Interviewer: An arginine stands out on a loop beside a helix in our target, mRNA-decapping enzyme subunit 1.

The target sequence is MGSKVRNASDIKQEQITRDEALRLYTNTLNFNVISRYDPAIKQLLCNTSHCVLYNFNDETEEWVKSDFQGTLALYVRDFKVPSTATAPSYRDLQNLFCYGLILLNRNNPECFSLGLLPNKISSQFFPNGLDDSSISEMDVELNDNLIIIRNLLGEIYGLWVFNESDRIKLFKSIEFCLNTEASLS

The starting minibinder is KEKFVIIVWYYDKDEDGKRELKKVEIEFEDAKKLFLQANDKIEKLEEKYKKNGDPKIHIFFEYD

Computed backbone of the complex, before any changes:
Amino acid sequence: MGSKVRNASDIKQEQITRDEALRLYTNTLNFNVISRYDPAIKQLLCNTSHCVLYNFNDETEEWVKSDFQGTLALYVRDFKVPSTATAPSYRDLQNLFCYGLILLNRNNPECFSLGLLPNKISSQFFPNGLDDSSISEMDVELNDNLIIIRNLLGEIYGLWVFNESDRIKLFKSIEFCLNTEASLS
Amino acid sequence: KEKFVIIVWYYDKDEDGKRELKKVEIEFEDAKKLFLQANDKIEKLEEKYKKNGDPKIHIFFEYD
Repeated sequence: MGSKVRNASDIKQEQITRDEALRLYTNTLNFNVISRYDPAIKQLLCNTSHCVLYNFNDETEEWVKSDFQGTLALYVRDFKVPSTATAPSYRDLQNLFCYGLILLNRNNPECFSLGLLPNKISSQFFPNGLDDSSISEMDVELNDNLIIIRNLLGEIYGLWVFNESDRIKLFKSIEFCLNTEASLS
Repeated sequence: KEKFVIIVWYYDKDEDGKRELKKVEIEFEDAKKLFLQANDKIEKLEEKYKKNGDPKIHIFFEYD
């Protein structure tokens, strides 16, 4: 009567199934936490467990590490189109952001959060604002370990994502969010 | 070894009666158990720590 020996394929399949379960648990827990900050959250798109926020110092031209570090999550928001065709106020922008990006901070209760507005939608609501106002087109770039993102106010943030696979997926997902024609229905 | 860490930031009173931000960390070794109880656990922690203002609760996954 022979003994049963687990081979490398069996061990790998068990690891994949466990990793899938952990992703499900983590996504559900993150959704629950994020909904307490942003009730408009509809669906998580992707996340990474270890991210550090950097600010850019224009005078020294250097990235400066902030105290914000933890889980970075990208999510879909339930948004509403304003009733008027004119440029919305900053208060109205909270209802217009189609996606959200949040860093759940390990160091204190304050989180970093950023609304994402597809550039095709922003041009419809700010037809003159991109030229002569404080509103800028959003942009995202990937430079080594740093996802560099510019918000509607022209502020530049660096998101250091430690996991390479997560970094690439997050960058491409944010790029998609900015370049998509989101449903307005 | 895998675990989930719940961090609760809450307010307490300092010696002058002013609100002071404090932190407690709670470890959970069983991810499935935490997942199954997540809403109840969070609500109980919110109730337990709300005396001097609403607490903030973050949950992180960690491994060795």

How do they meet?

Designer: That arginine, R106, lies against binder I7, W9 and F60 and pairs with E62. The target helix offers L22, Y25 and L29 to nonpolar side chains. All structures and binding effects here are predictions from modelled interfaces, not measurements.

Interviewer: What happens with E29K, A38P and F61L?

Designer: That design ranks worse than the start, which stays the lead. P38, in the binder helix, reaches target Y25, but binder A31 and K32 lose it. L61 keeps target L22, and K29 makes no lasting contact.

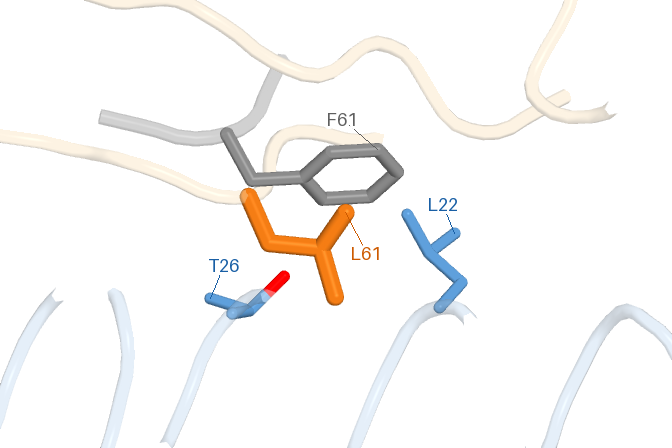
F61L near target L22 and T26, with the old side chain gray, the new orange and target residues blue. In every panel, a dashed line is a polar contact in that particular model; some don't hold up in repeat predictions, and the text doesn't count them.

Interviewer: And E2L, A38P, I59V and F61L?

Designer: Predicted affinity increases, making this the current lead. In the first strand, L2 trades a salt bridge with target R18 for contact with D19 and L22. L61 now spans target L22, R23 and T26, P38 makes a backbone hydrogen bond to Y25, and the smaller V59 keeps L29 but releases V33. Broader nonpolar coverage may help, though no change is isolated.

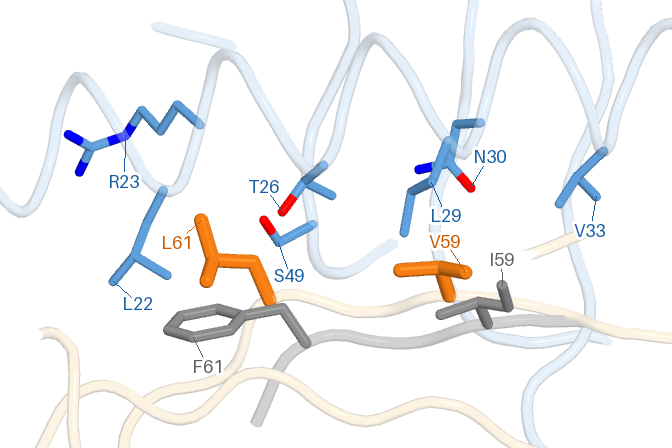
I59V and F61L beside target L22, R23, T26, L29 and V33.

Interviewer: What about L2E, K41Y and I42L?

Designer: Computed binding goes down. E2 recovers the bridge to target R18 but sits near the like-charged D19. In the binder helix, positions 41 and 42 both lose target L29, with L42 shifting toward R36.

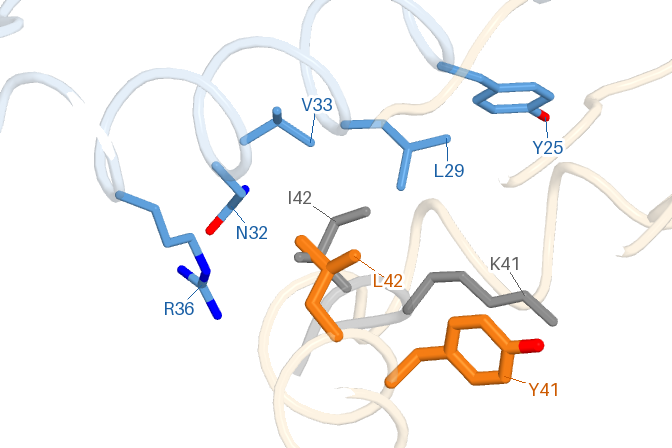
I42L and K41Y near target Y25, L29, N32 and R36.

Interviewer: Suppose we take D16N, E29K and I42L.

Designer: It ranks about level, so the lead stands. Binder N16 stays off the interface and K29 only grazes target L22. L42 exchanges target L29 for R36, apparently a tolerable swap here.

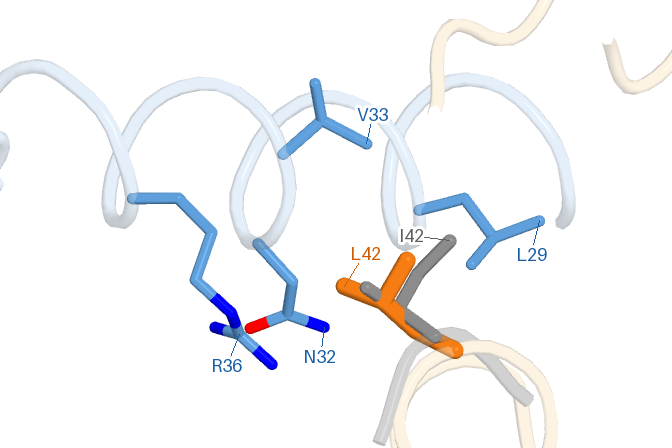
I42L beside target L29, N32, V33 and R36.

Interviewer: How do N39E, K56R, I57P and V59I fare?

Designer: They score far below the current lead. No reliable placement emerges, so contacts cannot explain it. Proline lacks a backbone NH and might disrupt the third strand, but that is conjecture.

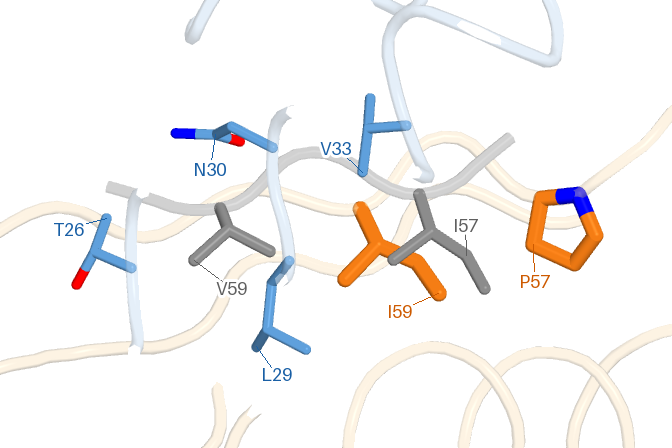
V59I and I57P laid onto the earlier pose, near target L29, N30 and V33.

Interviewer: And F4L, K41Y and E46Q?

Designer: This design scores above the current lead and replaces it. L4 keeps target T26 and L29, exchanging Y25 for L22. Y41 just brushes target Y25, and Q46 rests against R36 without the former salt bridge. Leucine may fit this helix face better than a rigid ring, though the changes share the credit.

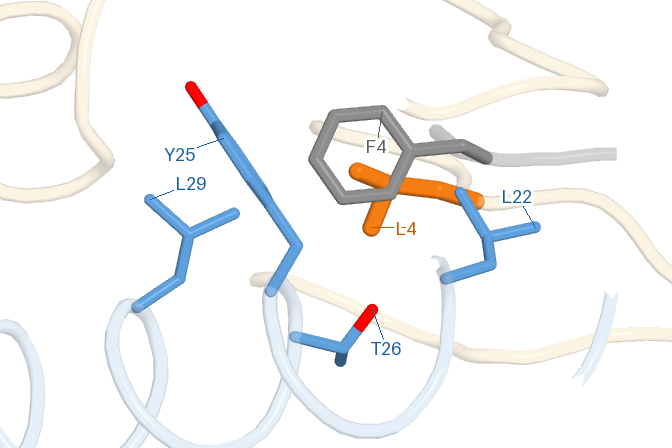
F4L among target L22, Y25, T26 and L29.

Interviewer: What do I7M, W9L, L61I and Y63F do?

Designer: Predicted affinity decreases sharply. M7 nearly loses target R106, and L9 lets go of R106 and N107. I61 retains only target T26, while F63 lacks the hydroxyl that bonded to R23. Both loop and helix lose coverage.

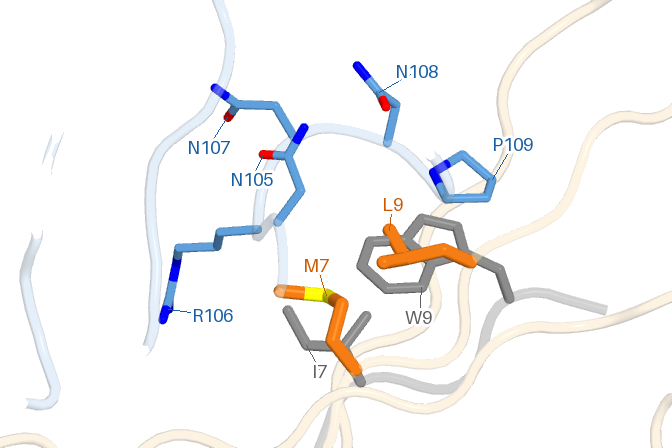
W9L and I7M beside the target loop from N105 to P109.

Interviewer: How about L2D, L4M and I57M?

Designer: The design ranks worse. D2 gives up target L22 and R23 and, despite a backbone hydrogen bond, places its negative charge beside D19, a plausible cost. M4 adds target Y25, while M57 remains peripheral.

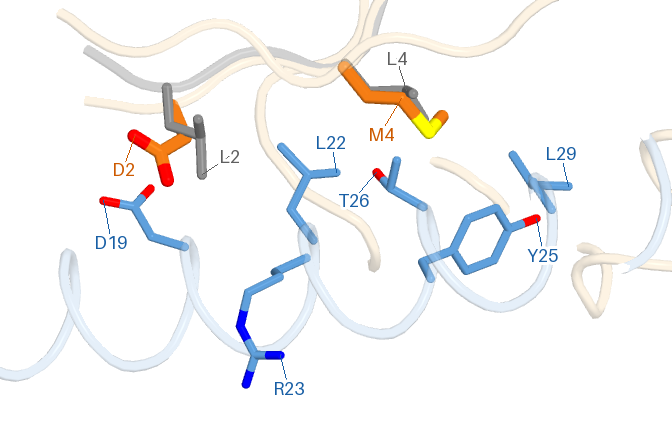
L4M and L2D near target D19, L22, R23 and Y25.

Interviewer: Take F28M, L36Y, K56R and E62R.

Designer: Computed binding goes down. R62 cannot pair with target R106 as glutamate did, and binder E25 loses its bridge there too, which may outweigh R56 reaching target Y37. Binder M28 stays marginal, and Y36 preserves the backbone bond to target Y25.

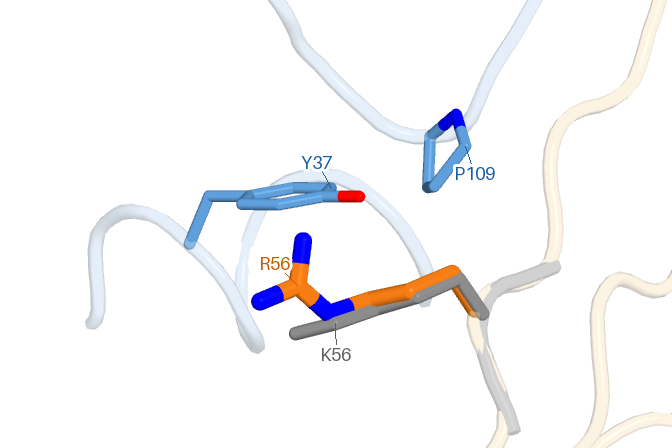
K56R beside target Y37 and P109.

Interviewer: What follows from L2Y, L4R and I42F?

Designer: A large decrease in predicted affinity. Y2 keeps only target D19. R4 hydrogen-bonds to target T26 but loses L29, as does F42, which moves toward V33 and R36. Stripping nonpolar partners from that leucine probably hurts.

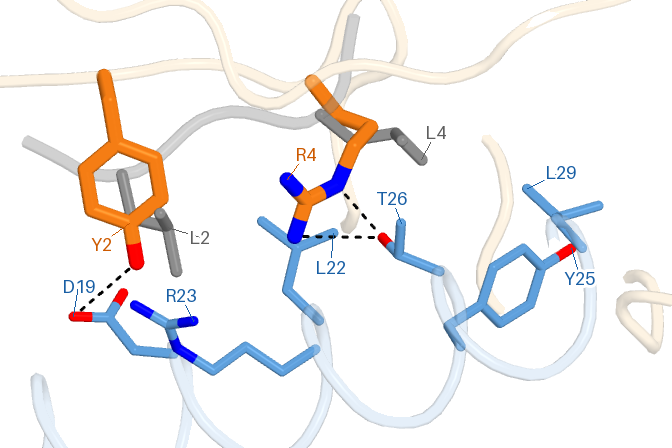
L4R and L2Y near target D19, L22, T26 and L29.

Interviewer: And L4F, W9F, Q46E and K56R?

Designer: Together they rank far worse. F4 loses target L22, and the smaller ring of F9 misses R106. E46 restores the bridge to target R36 and R56 adds Y37, evidently without compensating.

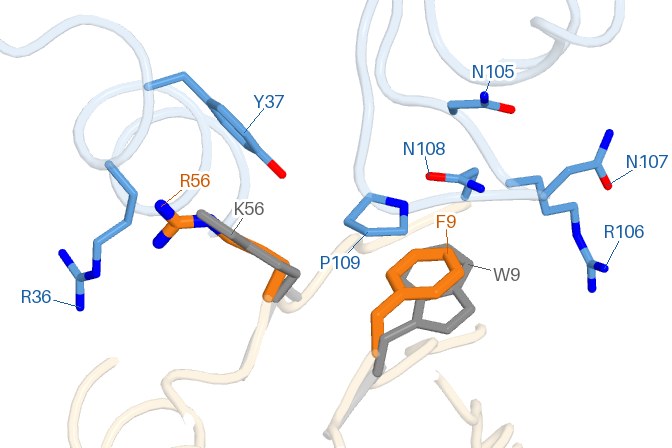
W9F and K56R near target Y37 and the loop from N105 to P109.

Interviewer: Where do L2E, L4F, A31E and P38A land?

Designer: Far below the current lead. Binder E2 and E31 both pair with target R18, and F4 adds Y25. But E2 again neighbours target D19, and A38 loses the Y25 and T28 contacts that proline made. Extra salt bridges do not rescue this combination.

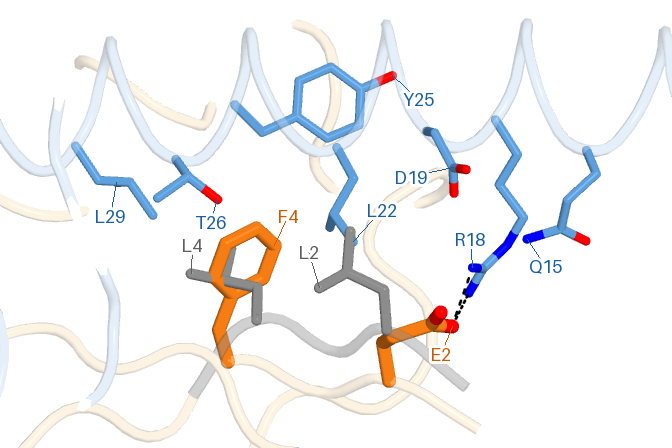
L4F and L2E near target R18, D19, L22 and Y25.

Interviewer: What about N39D, Y41W and L61M?

Designer: Predicted affinity decreases. D39 keeps the hydrogen bond to target N32, and W41 only skims the helix. M61 touches the same helix residues as leucine but loses a backbone bond to target S49. These modest differences leave the cause unclear.

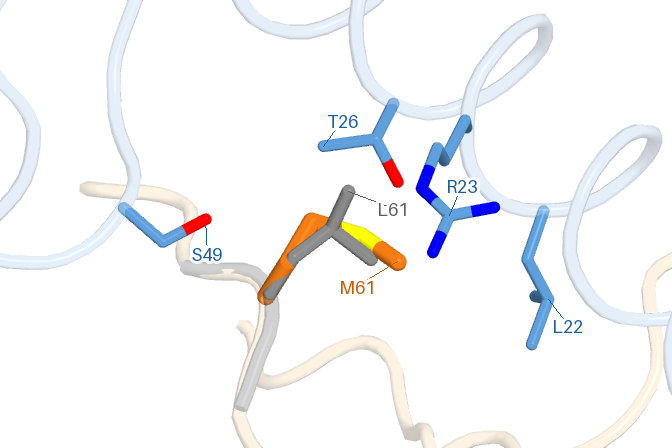
L61M among target L22, R23, T26 and S49.

Interviewer: And W9L, E25H, L34F and K56R?

Designer: Computed binding goes down steeply. The binder adopts another pose, with L9 leaving the R106 loop for target L24, and F34 leaving target Y25 for L45 and V76. H25 and R56 find no stable partner. Removing both the tryptophan and an acid from R106 may loosen that anchor.

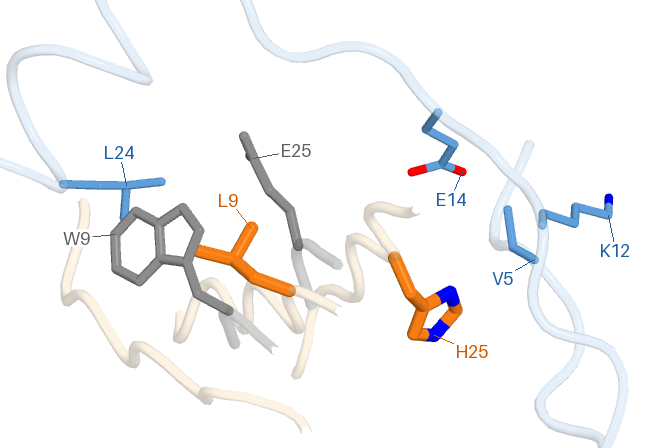
W9L and E25H, with the old binder laid onto the new pose, near target V5, K12, E14 and L24.

Interviewer: How do P38I, Y41W and F60H compare?

Designer: They score below the current lead. I38 loses target L29, and W41 stays at the edge. H60 gains hydrogen bonds to target T71 but loses N105; polar bonds may not repay the loss of phenylalanine's hydrophobic surface beside L104.

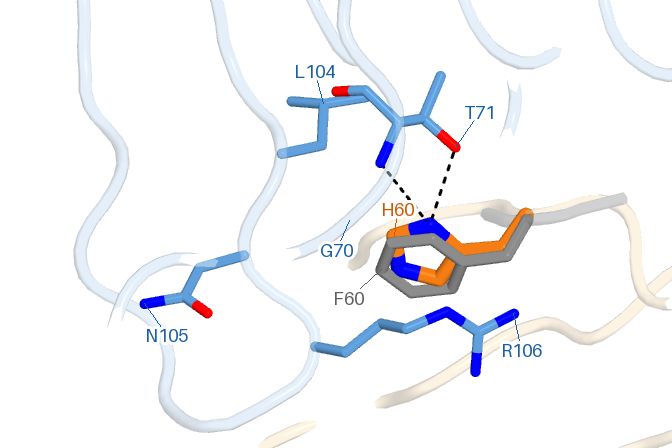
F60H among target G70, T71, L104, N105 and R106.

Interviewer: Which design comes out best overall?

Designer: The one carrying E2L, F4L, A38P, K41Y, E46Q, I59V and F61L. It ranks far better than the start, with a confidently predicted interface.

Its sequence is KLKLVIIVWYYDKDEDGKRELKKVEIEFEDAKKLFLQPNDYIEKLQEKYKKNGDPKIHVFLEYD

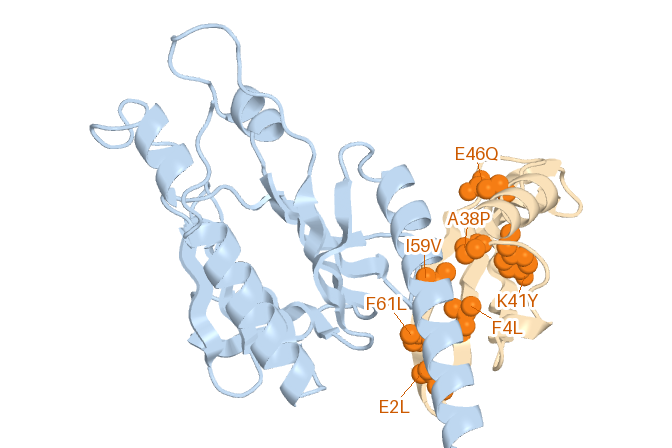
The final complex, with the target pale blue, the binder pale orange and side chains differing from the start as orange spheres.

Interviewer: So what does this target want?

Designer: Along the target helix, from L22 to L29, the predictions favor compact nonpolar side chains: binder L2, L4, P38, I42, V59 and L61. At the R106 loop they favor large rings, W9 and F60, supported by I7 and the acids E25 and E62. Binder H58 and Y63 supply hydrogen bonds to target Y37 and R23.

They disfavor an acid at binder position 2, beside target D19, arginine at 4 or 62, and smaller replacements for W9. Salt bridges to target R18, or from binder position 46 to R36, appear dispensable. Because the changes come in groups, each preference remains an inference.